A tryptophan on the last helix of the target, a DUF4345 domain-containing protein from Mycobacteriaceae, is the landmark of this largely hydrophobic site. Both interface helices of the starting 80-residue minibinder touch it, as does the loop between them.

Target: MKALRAFGWFSGLLLIAIGLSRMALSLDSIPDGQDVNATVDSESRAAGALLIGFGIGYIEAFRRARIPAGAVRLLALTMALLGVSRLISMADVGMPHPSFTVACVVEFVAAGLTYWYATLADRGVR

Starting binder: SEEFYKAAITPIAKILMKMIAEIAKEADPTVEELEALQLAVPAIAIAAQKATGNEELLKVGQEKYNEIQKLKEEKEAEDN

That tryptophan is target W116. All structures and changes in binding here are computed, with nothing measured. Mutations are in the binder, and each design is compared with the best so far, the working design.

## Design 1: A43G

A43G is expected to leave affinity about the same and is not kept. Alanine on helix 2 only grazes target V105, as does glycine. The hydrogen bond from binder E33 to target W116 disappears at no evident cost.

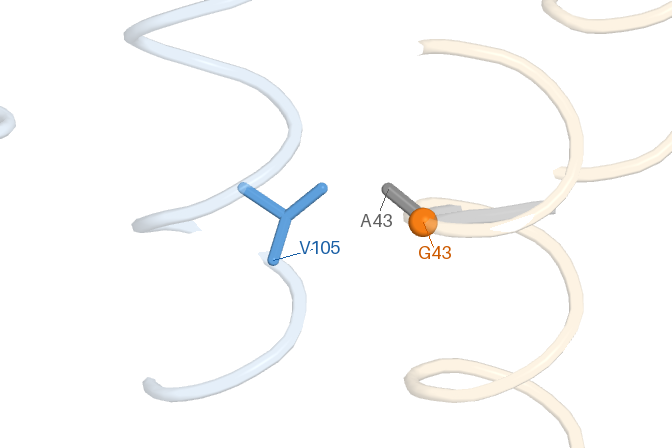
A43G beside target V105, with the old side chain gray, the new one orange and the target blue. The close-ups each come from a single predicted structure, whose polar contacts are dashed; a bond that most other predictions lack is treated as absent in the text.

## Design 2: E22V+I23L

E22V+I23L badly underperforms in silico. On helix 1, E22 only brushes target A3, while I23 nestles against A3, L4, L113 and W116. The variant has no reliable placement. Reshaping the well-packed side chain is the likelier cause, but neither mutation is tested alone.

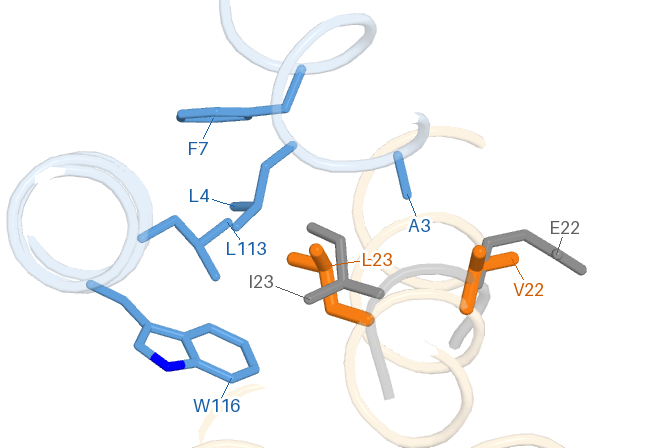
E22V+I23L near target A3, L4, F7, L113 and W116.

## Design 3: I15W+L37I

With I15W+L37I, the binder is far less likely to bind, by the model. I15 on helix 1 rests on target F10, and L37 on helix 2 on target W116. No dependable complex emerges, perhaps because of tryptophan's bulk or isoleucine's branching near the backbone.

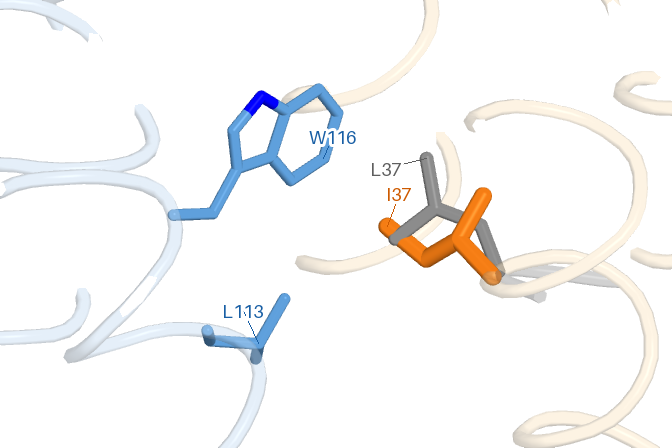
L37I beside target L113 and W116.

## Design 4: Y5F

Y5F performs about equally in silico, so tyrosine stays. On helix 1, Y5 touches target P31 and hydrogen-bonds to the S29 backbone. Phenylalanine lacks the hydroxyl and leans on S29 instead. Binder E2 picks up target P31, and binder E33 loses its bond to W116. The new packing may offset the lost bonds.

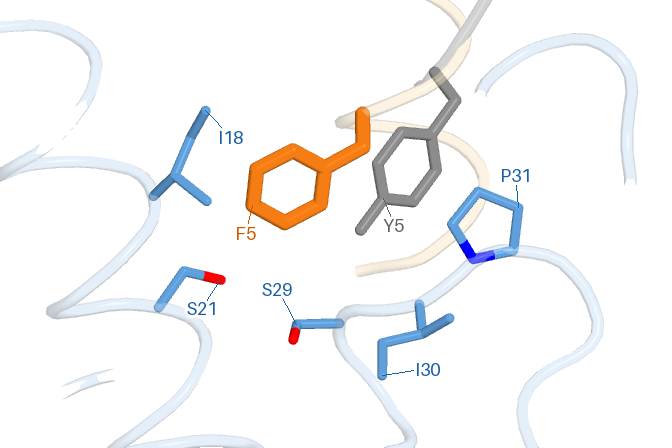
Y5F among target I18, S21, S29, I30 and P31.

## Design 5: Y5I+P29M

Y5I+P29M is expected to reduce affinity sharply. It removes both the tyrosine that meets target S29 and P31 and the loop proline lying on target W116. The binder cannot be placed with confidence, and either lost contacts or a looser loop could be responsible.

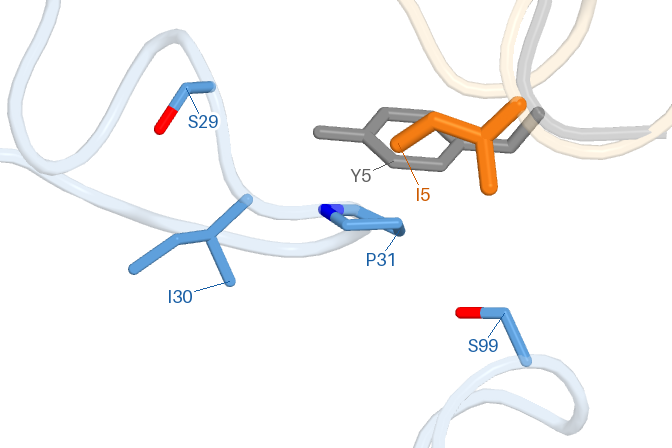
Y5I laid onto the earlier design's pose, near target S29, I30, P31 and S99.

## Design 6: K50A+N80Q

K50A+N80Q outperforms in silico and becomes the working design. Neither position 50 on helix 2 nor position 80 at the C-terminus touches the target consistently, before or after, so contacts do not explain the gain.

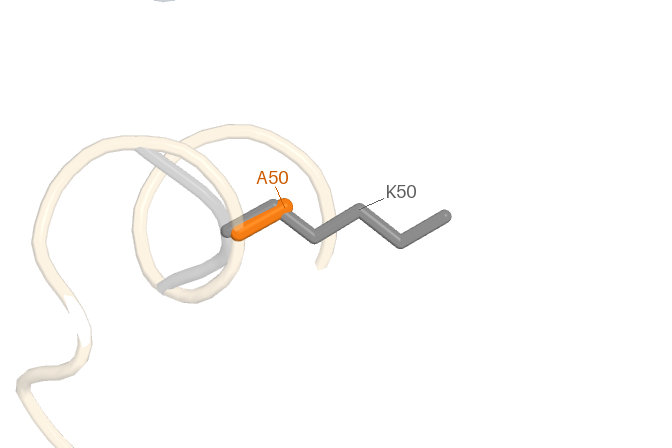
K50A, with no target residue near enough to draw.

## Design 7: I23R

I23R makes binding much less likely, by the model, which finds no trustworthy arrangement. Isoleucine sits among target A3, L4, L113 and W116, a nonpolar pocket that probably cannot compensate for burying arginine's charge.

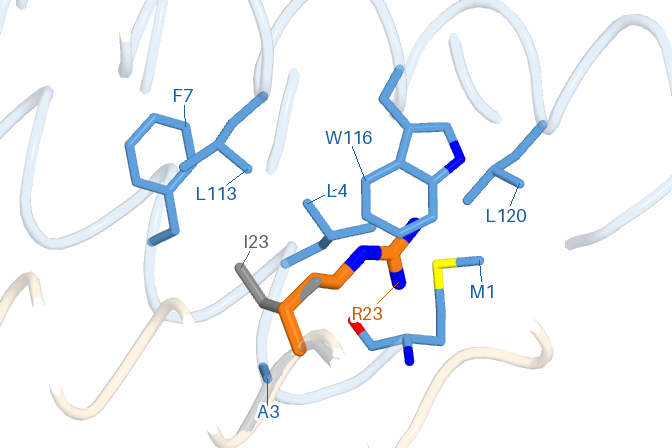
I23R laid onto the earlier design's pose, among target A3, L4, F7, L113 and W116.

## Design 8: E2K

E2K leaves expected affinity essentially unchanged and is dropped. Glutamate at the start of helix 1 only skims target H97 in the working design. Lysine lies against target D28, I30 and P31 and hydrogen-bonds to the G33 backbone, while binder Y5 loses its bond to target S29. New contacts need not mean a net gain.

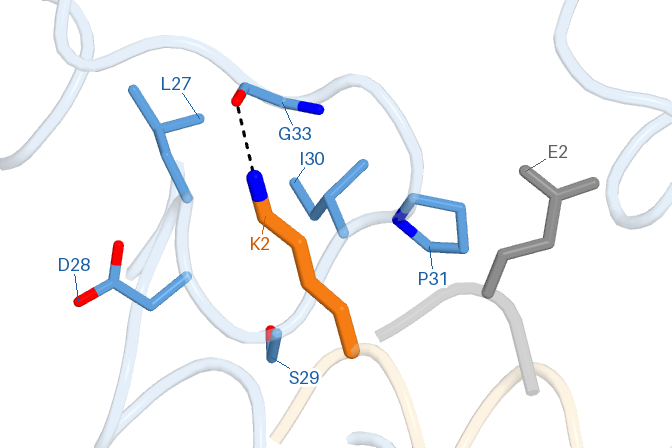
E2K near target D28, I30, P31 and G33, with the old binder laid onto the new pose.

## Design 9: L37W+A40M

L37W+A40M underperforms by a wide margin in silico. These helix 2 positions originally meet target W116 and V109 respectively, and the variant has no credible docked position. L37 also changes in design 3, which casts suspicion on it, though both designs carry another mutation.

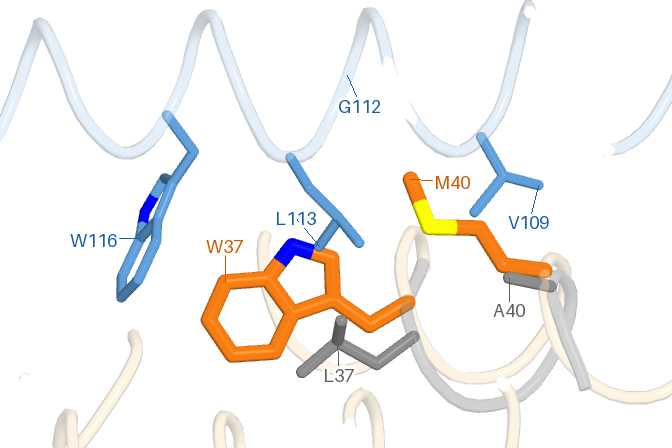
L37W+A40M facing target V109, G112, L113 and W116.

## Design 10: E26L

E26L is expected to reduce affinity greatly. Glutamate at the end of helix 1 hydrogen-bonds to the backbone of target A3, where the target's first helix begins. Carboxylates suit the exposed amides at a helix start. Leucine cannot make that bond, which plausibly explains why the binder's placement becomes uncertain.

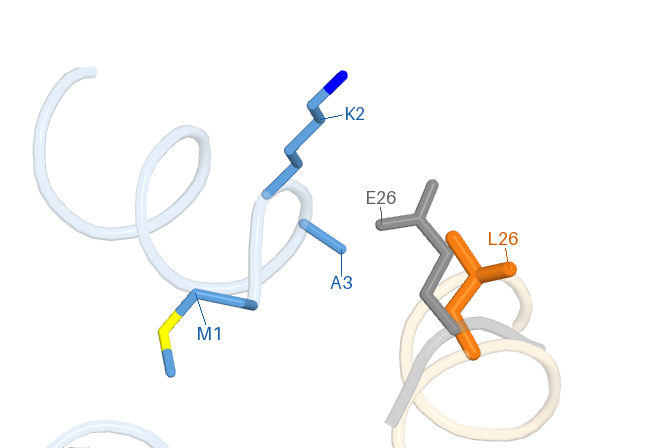
E26L beside target M1, K2 and A3.

## Design 11: I23M

I23M is expected to enhance affinity and is carried forward. Methionine keeps the contacts with target A3, L4, L113 and W116 and also reaches F7. Nearby, binder M19 and I20 gain packing against target A6 and L113 respectively, and binder E26 bonds to the target M1 backbone. A flexible, unbranched, uncharged chain seems to fill this pocket better.

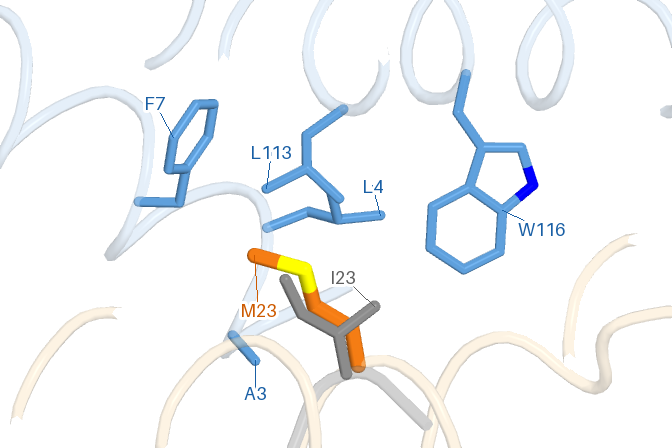
I23M among target A3, L4, F7, L113 and W116.

## Design 12: M19V+A27F

By the model, M19V+A27F is far less likely to bind. M19 on helix 1 spans target A6, F7 and F10, while A27 in the loop touches target W116. Valine may be too short or phenylalanine too large, but there is no reliable complex to inspect.

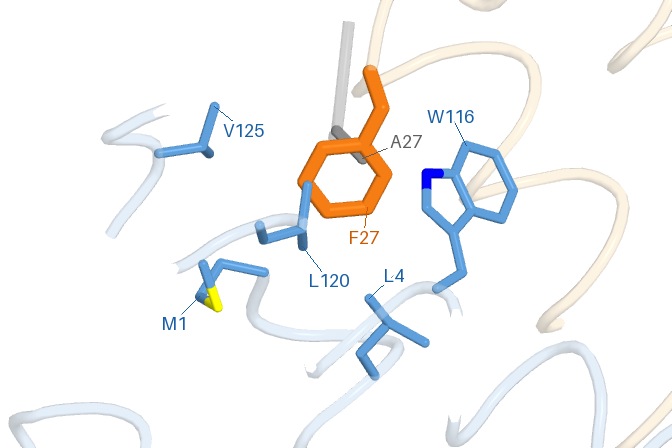
A27F near target M1, L4, W116, L120 and V125.

## Design 13: L37T

L37T underperforms heavily in silico, leaving the binding mode unresolved. Threonine is shorter, more polar and beta-branched, so it probably cannot cover target W116 as leucine does. This single mutation supports the suspicion that losing L37 hurts designs 3 and 9.

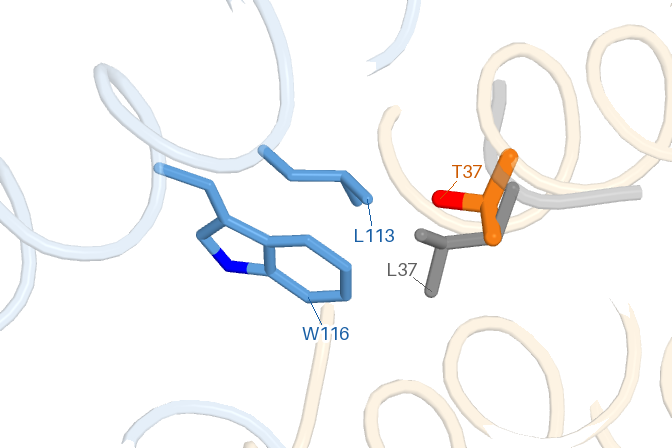
L37T beside target L113 and W116.

## Design 14: M23F+A48W

M23F+A48W is expected to reduce affinity steeply. M23 fills the pocket between target F7 and W116, whereas A48 on helix 2 hardly reaches target V102. No convincing fit is found, and either rigid ring might crowd the interface.

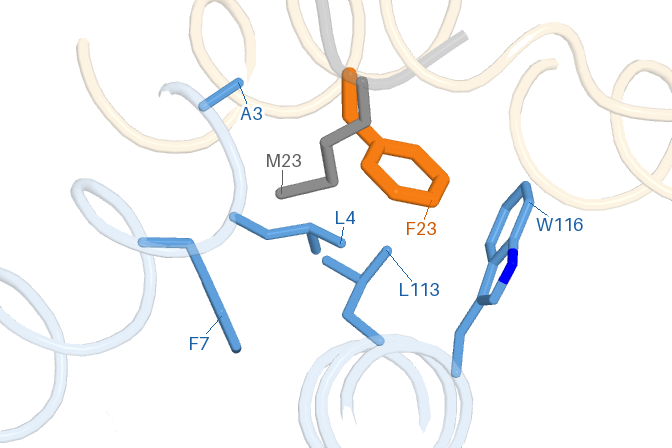
M23F among target A3, L4, F7, L113 and W116.

## Design 15: A27V+A40Y

A27V+A40Y strongly outperforms in silico, and both mutations join the working design. Valine retains the contact with target W116, although binder P29 loses its own. Tyrosine keeps target V109 and extends to G112 and L113. Having no side chain, that glycine may leave room for a ring, but the gain belongs to the pair.

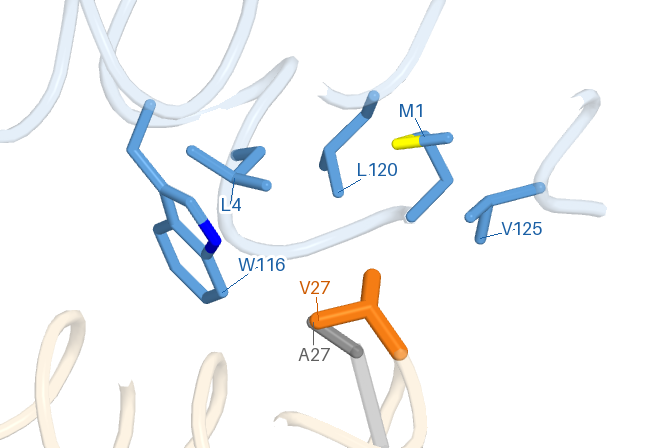
A27V near target M1, L4, W116, L120 and V125.

## Design 16: Y5E+A43L+I46K

Y5E+A43L+I46K is more likely to bind, by the model, and is kept. Glutamate still touches target P31 but gives up tyrosine's packing and hydrogen bond with S29. On helix 2, position 43 still only grazes target V105, and position 46 has no lasting contact either way. The contacts offer no clear explanation.

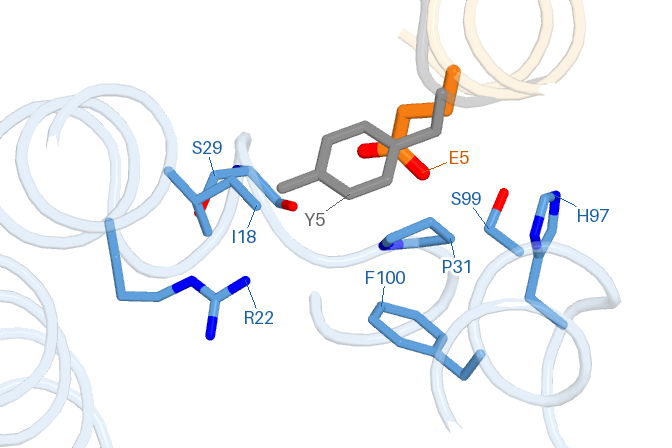
Y5E near target R22, S29, P31, H97 and S99.

## What the target wants

Design 16 is the best overall and is expected to bind far better than the start. It carries Y5E+I23M+A27V+A40Y+A43L+I46K+K50A+N80Q.

Final binder: SEEFEKAAITPIAKILMKMIAEMAKEVDPTVEELEALQLYVPLIAKAAQAATGNEELLKVGQEKYNEIQKLKEEKEAEDQ

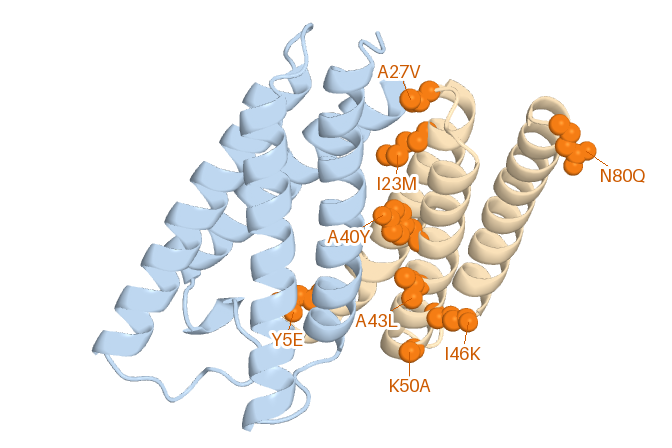
The final complex, with the target pale blue, the binder pale orange and side chains that differ from the start as orange spheres.

The predictions favor closely fitted nonpolar side chains around target W116: methionine at binder position 23 and leucine at 37. They also favor valine at 27 together with tyrosine at 40, which in the final model lies on target V109 and L113. Binder I12, I15, L16 and M19 continue the hydrophobic face over target F7 and F10.

At the edge, the predictions favor glutamate at binder position 26, bonding to the backbone of target M1, K2 and A3. Binder E33 forms a salt bridge with target R123, though its hydrogen bond to W116 appears dispensable. Binder positions 2, 5 and 43 are more permissive.

The clearest things to avoid, by the model, are arginine at 23, leucine at 26 and threonine at 37. Aromatic rings at 23, 27 and 37 also look risky, although each is tried only alongside another mutation.